# Designing a nanobody against ribosomal protein L29

A loop lysine is the landmark of this site on 50S ribosomal protein L29 from Yersiniaceae. Lysine offers a binder both a charged tip for salt bridges and a hydrocarbon stem for packing. All structures and outcomes here are predictions from a model, and none has been checked by experiment.

Target: MDIKYELVSMGNGVESLLLGNKATGFRIKHNRLMNRFEVSGAGKLKFVRRRAQANKAVVSLFERAVRAKK

Starting nanobody: EVQLVESGGGLVQPGGSLRLSCAASGRTFSTVLMAWYRQAPGKGRELVAGIYWDGDTFYADSVKGRFTISRDNAKNTLYLQMNSLRPEDTAVYYCVADALRSSSASSVRGRLPKYWGQGTLVTVSS

Here is the predicted structure of the unmutated complex.
């Protein structure tokens, strides 16, 4: 069993970020109307235009949130 | 750079106990996940136990009830208490930190965790 980040589709353009089998509470929504990706969690919201930026940002935002609580 | 240094390995008889320690150092140390992996001779690496950012723990079925993972965040130290040891627990034990990630847009693809210690040998034998 590998411990890794995964994005799991929740439907309707929304992907949840998991670490192993555990939900992080962070998500990416592909807003096709606004032509952007909306990355959210822990009361934060960030918009990016490209998928690669969204994938990186969702992990970054999660890890920053973990550090901030310490 | 993150450095992980394991200690506490050794030779122990079946039914005995050992406590492994892993001291973490460095400025880029992540606290989202720490874990223990082991590799027995001639076998691949296997996950033994892990502890998440919020303190939730998980264990391989083969060690549940015998091993306990814990972490002291103030000391940046990870522990593995191993009780009721069996010959099949013989392996090099590795402390790992952080999770693998992929920069690929098609997946957050994982590999083995980024930071690994040098390993500490545990031998369980009569």
């Amino acid at each position: 069993m590998d411990i890794k980040y995964e994005l799991v589709s929740m439907g309707n353009g929304v992907e949840s970020l998991l670490l192993g089998n555990k939900a992080t509470g962070f998500r990416i929504k592909h807003n096709r109307l606004m032509n952007r990706f909306e990355v959210s969690g822990a009361g934060k919201l960030k918009f990016v235009r490209r998928r690669a930026q969204a994938n990186k940002a969702v992990v970054s935002l999660f890890e920053r949130a973990v550090r901030a609580k310490k | 750079e993150v450095q992980l240094v394991e200690s506490g390995g050794g030779l122990v008889q079946p039914g005995g106990s050992l406590r492994l320690s892993c001291a973490a150092s460095g400025r880029t140390f992540s606290t989202v996940l720490m874990a223990w992996y082991r590799q027995a001779p001639g076998k691949g690496r296997e996950l033994v136990a892990g502890i998440y950012w919020d303190g939730d723990t998980f264990y391989a079925d083969s060690v549940k009830g015998r091993f306990t993972i814990s972490r002291d965040n103030a000391k940046n130290t990870l522990y593995l208490q191993m009780n009721s040891l069996r010959p099949e627990d013989t392996a090099v034990y590795y402390c790992v930190a952080d999770a693998l990630r992929s920069s690929s847009a098609s997946s957050v693809r994982g590999r083995l965790p980024k930071y690994w210690g040098q390993g500490t040998l545990v031998t369980v034998s009569s």

Numbering is sequential along each chain, with no antibody scheme, and residues belong to the binder unless marked as the target's.

The lysine is target K22. In CDR2, D54 and D56 form salt bridges with it, while Y52 and W53 rest against it. W53 also shares a hydrophobic patch, target L19, F62 and V66, with V32 of CDR1. L33, L47 and F58 gather around target I3. This design is our first running best.

## Mutant 1: F29H, S30G, D54Y

Changing F to H at position 29, S to G at 30 and D to Y at 54 is predicted to impair binding severely. No reliable pose emerges. F29 and S30 only graze target R67 in the running best, so the likelier cost is at 54, where neutral tyrosine cannot keep the salt bridge to target K22.

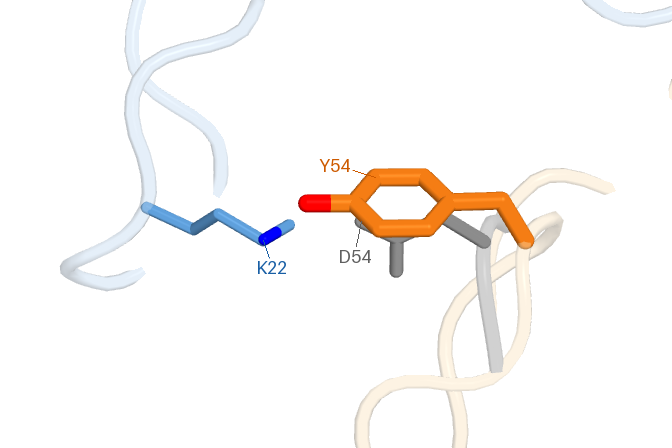
D to Y at position 54 is overlaid on the earlier pose near target K22, with the old side chain gray, the new one orange and the target blue. Dashes in these pictures mark polar contacts in a single prediction; the text goes by what most predictions agree on, which may be fewer bonds.

## Mutant 2: L33V, W53L, R101T

With L to V at position 33, W to L at 53 and R to T at 101, the design is far inferior by the score. Its placement is uncertain. Leucine probably cannot span the surface that tryptophan covers, from target K22 to F62, and valine shortens the side chain facing target I3.

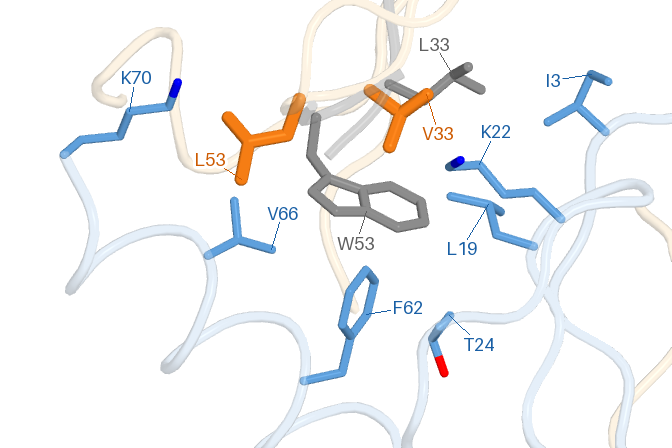
W to L at position 53 and L to V at 33 are overlaid on the earlier pose near target I3, L19, K22 and F62.

## Mutant 3: T31V, L33D, D56E, R101L

This mutant combines T to V at position 31, L to D at 33, D to E at 56 and R to L at 101. It is predicted to impair binding greatly, and has no dependable pose. Aspartate would put a charge against nonpolar target I3, while the longer glutamate may misalign the salt bridge to target K22.

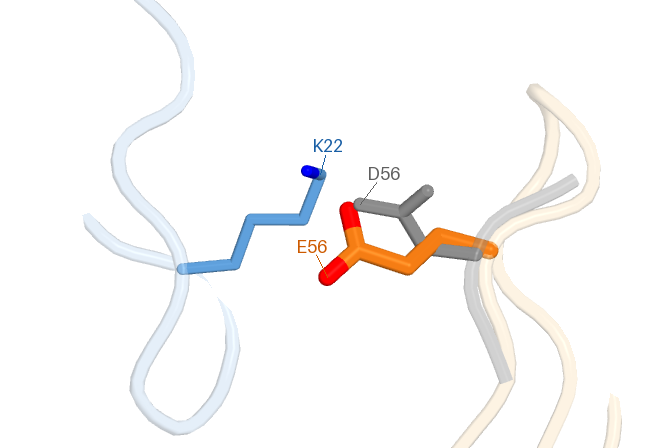
D to E at position 56 is overlaid on the earlier pose beside target K22.

## Mutant 4: Y52M, D98K

Y to M at position 52 and D to K at 98 give a design much inferior by the score. Lysine might relieve the repulsion between D98 and target E63, but no trustworthy pose is available to show it. Methionine lacks the ring and hydroxyl of Y52, which packs against target L19 and K22 and hydrogen-bonds to the former's backbone. That loss may dominate.

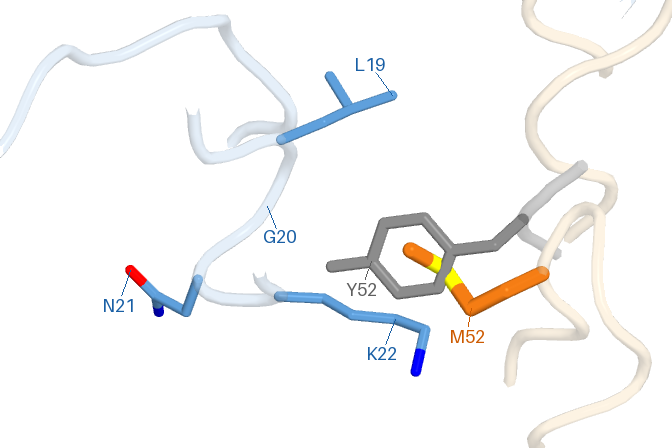
Y to M at position 52 appears with target L19 through K22.

## Mutant 5: Y52D, W53Y, S106T

Together, Y to D at position 52, W to Y at 53 and S to T at 106 are predicted to impair binding sharply. The binder cannot be placed reliably. S106 only brushes target N55, so suspicion falls on removing one ring and shrinking the other beside target L19 and K22.

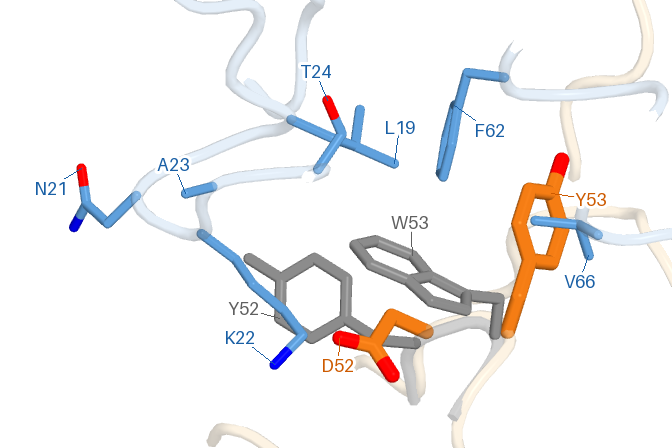
W to Y at position 53 and Y to D at 52 are overlaid on the earlier pose near target L19, K22 and F62.

## Mutant 6: R27W, Y52E, F58I, S104Y

Next come R to W at position 27, Y to E at 52, F to I at 58 and S to Y at 104. By the score, the result is far inferior, and its pose is unresolved. Rings leave positions touching target I3, L19 and K22 and appear at positions without stable contacts, suggesting that aromatic residues need the proper location to help.

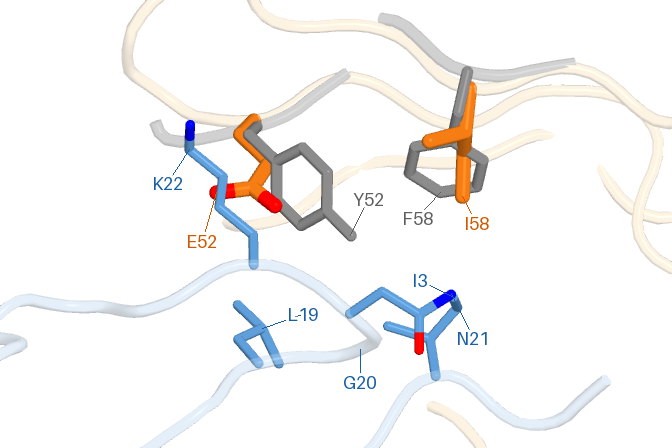
Y to E at position 52 and F to I at 58 are overlaid on the earlier pose near target I3, L19 and K22.

## Mutant 7: R27G, T28Q, W53V, V108F

Substituting R to G at position 27, T to Q at 28, W to V at 53 and V to F at 108 is predicted to impair binding heavily. Without a credible pose, we can only infer why. Valine may leave the hydrophobic patch underfilled, and phenylalanine may crowd target Y5 and L7, where V108 sits.

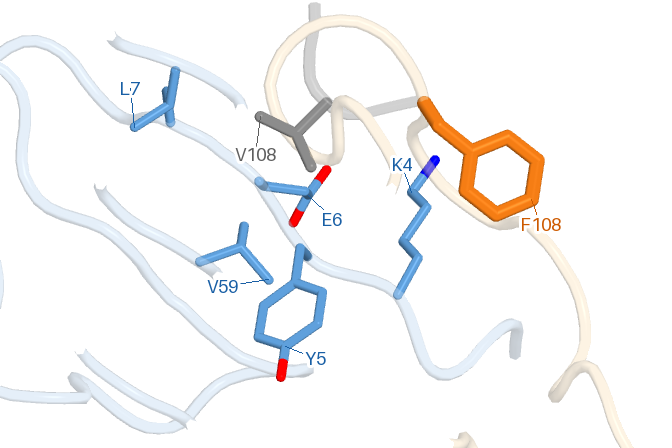
V to F at position 108 is overlaid on the earlier pose near target Y5 and L7.

## Mutant 8: F29S, L33I, V108T, L112I

With F to S at position 29, L to I at 33, V to T at 108 and L to I at 112, the design is superior by the score and becomes the running best. I33 keeps target I3 and adds target L19, so its branching may suit this nonpolar surface. T108 gives up the packing against target Y5 and L7, while positions 29 and 112 stay peripheral.

Elsewhere, S30 meets target R67, Y37 replaces F58 against target I3, and Y52 trades packing on target L19 for a hydrogen bond to the backbone of target N21. No single substitution can claim the gain.

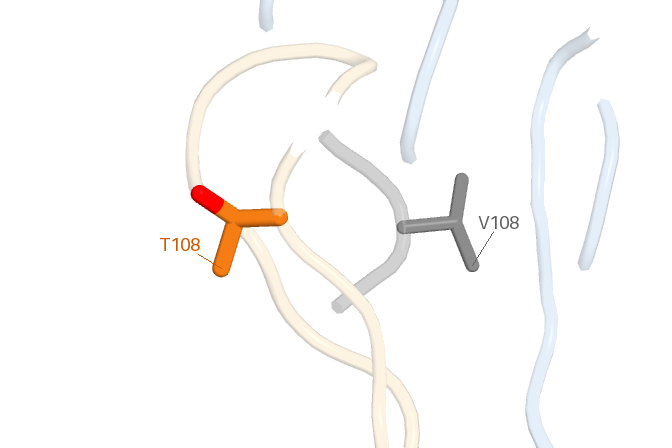
V to T at position 108 is shown with the old binder laid onto the new pose and no target residue near enough to draw.

## Mutant 9: S30E, W53N

S to E at position 30, paired with W to N at 53, is predicted to impair binding severely against the new running best. No clear pose remains. Glutamate could in principle pair with target R67, but small, polar asparagine is probably a poor substitute for tryptophan on target L19, F62 and V66.

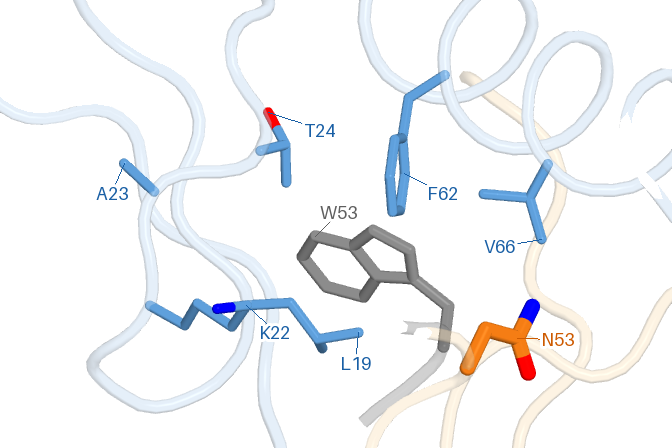
W to N at position 53 is overlaid on the earlier pose near target L19, K22, F62 and V66.

## Mutant 10: R109D, R111K

Changing R to D at position 109 and R to K at 111 is predicted to improve binding, and both substitutions join the running best. Position 109 has no lasting contact before or after, and position 111 still only skims target I3 and K4. Y52 loses its hydrogen bond to target N21. CDR3 becomes less positive, but the contacts do not explain the gain.

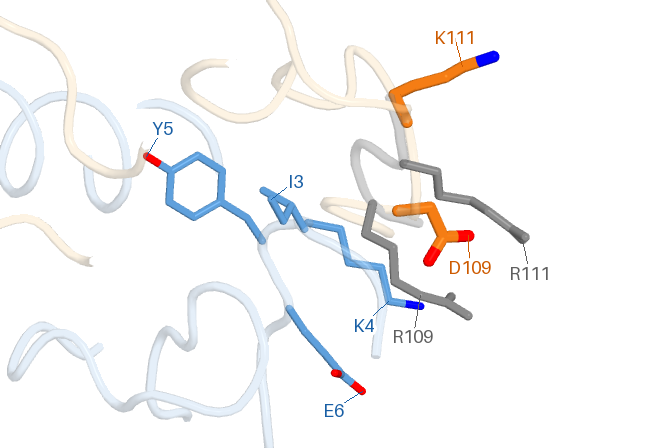
R to K at position 111 and R to D at 109 appear with target I3 through E6.

## Mutant 11: I33V, A105F, T108L

I to V at position 33, A to F at 105 and T to L at 108 leave the design inferior by the score. F105 gains packing against target L7 and N55, D56 gains packing against target K22, and L108 stays marginal. V33 still reaches target I3 and L19, perhaps less snugly, though the contacts give no clear cause for the decline.

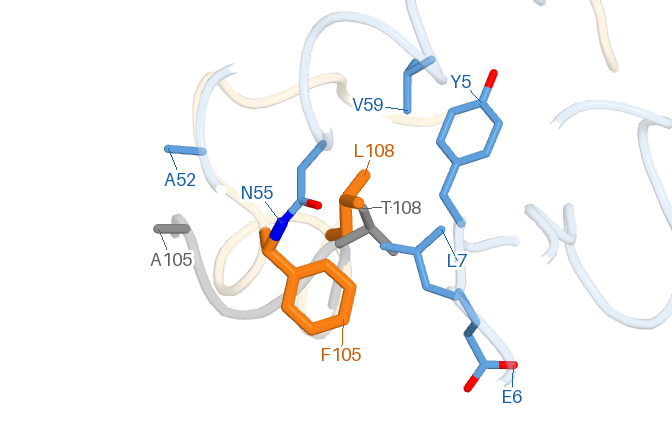
A to F at position 105 and T to L at 108 appear with target Y5, L7 and N55.

## Mutant 12: S29N, F58W, G110S

The combination of S to N at position 29, F to W at 58 and G to S at 110 is predicted to improve binding, making it the running best. Tryptophan offers a broader ring to target M1, which F58 also contacts by now. S110 lightly touches target I3 as well as K4. However, a backbone hydrogen bond from position 29 to target K70 disappears, as does I33's packing against target I3, so the source of the gain is unclear.

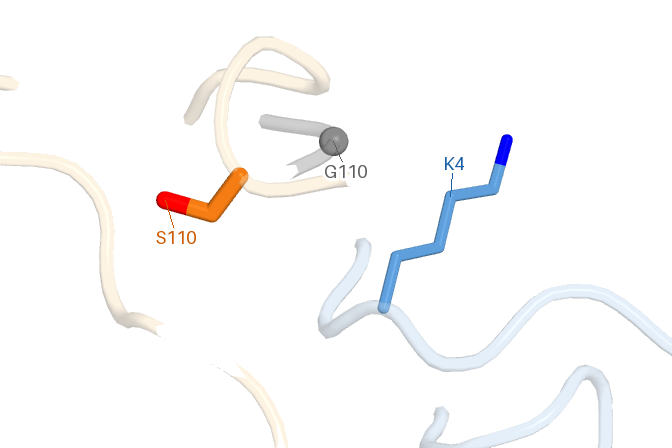
G to S at position 110 appears with target K4.

## Mutant 13: N29S, W58F, S106D

Reverting N to S at position 29 and W to F at 58, while adding S to D at 106, is inferior by the score. I33 regains target I3, but packing is lost between Y52 and target G20, W53 and target A23, and A99 and target K4. This fits a benefit from N29 or W58, although D106 could act without touching the target.

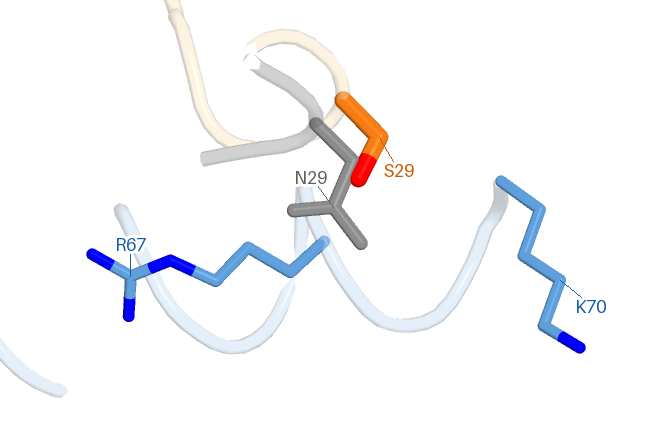
N to S at position 29 appears with target R67 and K70.

## Mutant 14: T28Y, I33T, G50E, K111Q

Here the substitutions are T to Y at position 28, I to T at 33, G to E at 50 and K to Q at 111. They are predicted to impair binding greatly, leaving the pose in doubt. Threonine adds polarity where I33 meets target M1 and L19, and glutamate adds bulk and charge near target M1. Both plausibly disturb this nonpolar region.

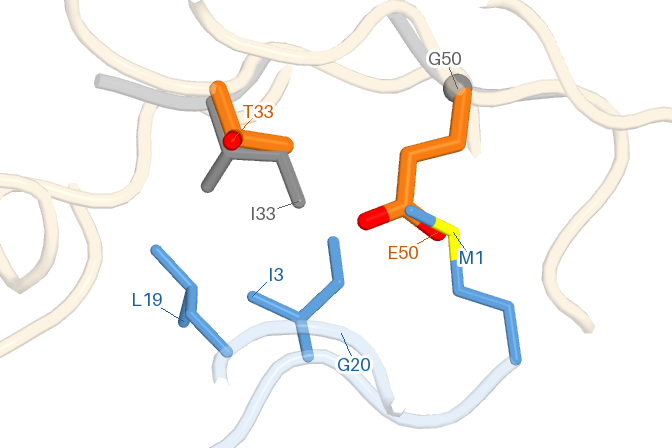
I to T at position 33 and G to E at 50 are overlaid on the earlier pose near target M1, I3 and L19.

## Mutant 15: D54S, D98Y, S110T

A design carrying D to S at position 54, D to Y at 98 and S to T at 110 is far inferior by the score. It finds no convincing pose. D98 and S110 make only glancing contacts, so losing the charge that pairs with target K22 is the simplest explanation, as in mutant 1.

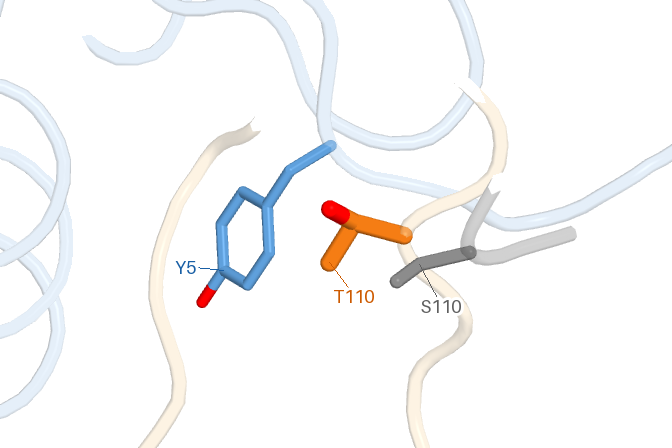
S to T at position 110 appears with target Y5.

## Mutant 16: V32F, R101H, S106D

V to F at position 32, R to H at 101 and S to D at 106 are predicted to impair binding drastically. No firm placement results. V32 nestles among target L19, F62, E63 and V66, where phenylalanine may not fit. In the running best, R101 lies against target V59 and hydrogen-bonds to target S60 and the backbone of target K56, a reach histidine probably lacks.

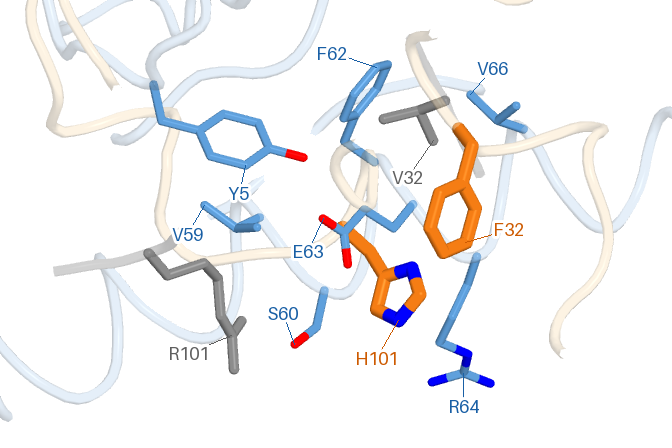
V to F at position 32 and R to H at 101 are overlaid on the earlier pose near target V59, S60, F62 and V66.

## Mutant 17: T28F, W58Y, S104L, A105L

After T to F at position 28, W to Y at 58, S to L at 104 and A to L at 105, the design is much inferior by the score. Y58 retains target M1, and L104 gains target Y5, E6, L7 and N55. Yet the binder shifts, and V32 loses target L19. New packing at the edge may come at the expense of the centre.

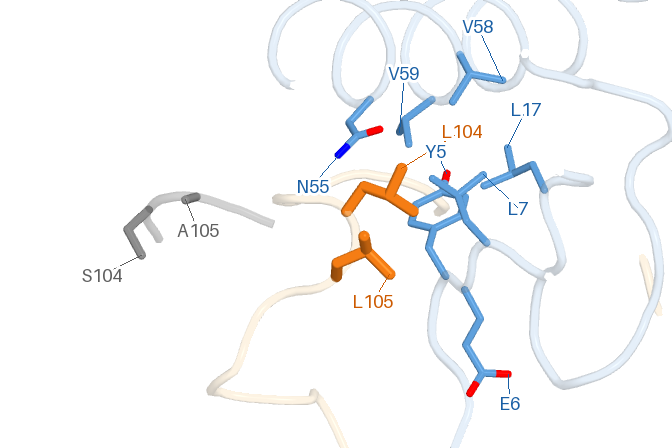
S to L at position 104 and A to L at 105 appear near target Y5, L7 and N55, with the old binder laid onto the new pose.

## Mutant 18: I33T, G50D, W53L, S106K

Introducing I to T at position 33, G to D at 50, W to L at 53 and S to K at 106 is predicted to impair binding severely. The pose is unreliable. Likely causes are added polarity near target M1 and L19 and reduced coverage of the hydrophobic patch.

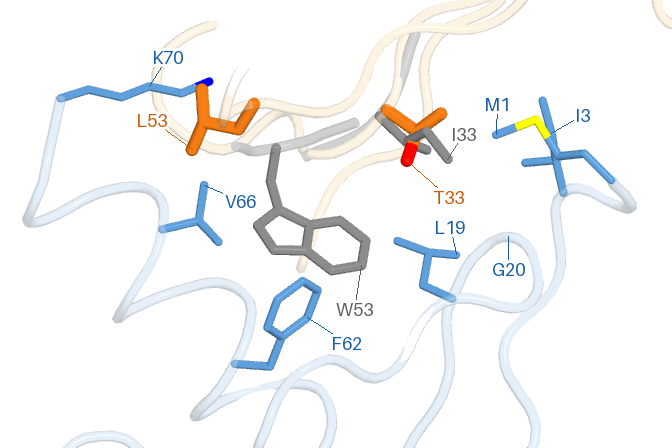
W to L at position 53 and I to T at 33 are overlaid on the earlier pose near target M1, L19, F62 and V66.

## The overall best design

Mutant 12, which inherits from mutants 8 and 10, is the overall best. It is far superior to the start by the score, and its interface is predicted with confidence. It carries N29, I33, W58, T108, D109, S110, K111 and I112.

Final sequence: EVQLVESGGGLVQPGGSLRLSCAASGRTNSTVIMAWYRQAPGKGRELVAGIYWDGDTWYADSVKGRFTISRDNAKNTLYLQMNSLRPEDTAVYYCVADALRSSSASSTDSKIPKYWGQGTLVTVSS

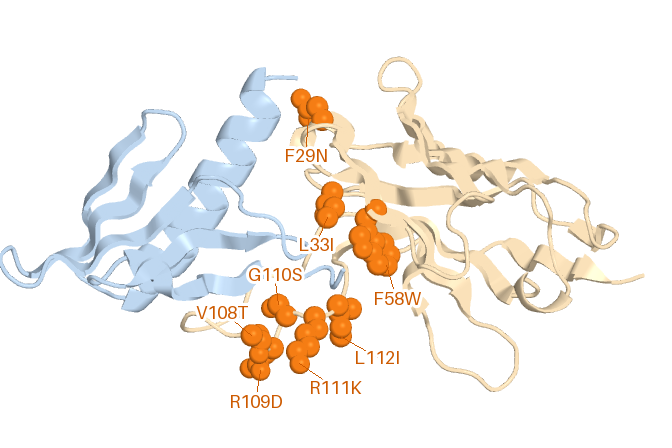
The final complex shows the target in pale blue and the binder in pale orange, with side chains that differ from the start as orange spheres.

## What this target wants

Every mutant changes several residues, so these preferences are inferences. Around target K22, the predictions favor aspartates at 54 and 56, tyrosine at 52 and tryptophan at 53, whose ring extends onto the hydrophobic patch. Every mutant replacing one of these fares far worse.

They also favor compact V32 on that patch, and nonpolar I33, L47 and W58 around target M1, I3 and L19. In CDR3, small A99 sits against target I3 through Y5, and long R101 supplies hydrogen bonds to the target helix.

The predictions argue against shrinking 52 or 53, neutralizing 54, enlarging 32, or placing polar or acidic side chains at 33 or 50. Extra hydrophobic bulk at 104 or 105 adds contacts without a predicted benefit in the combinations tried.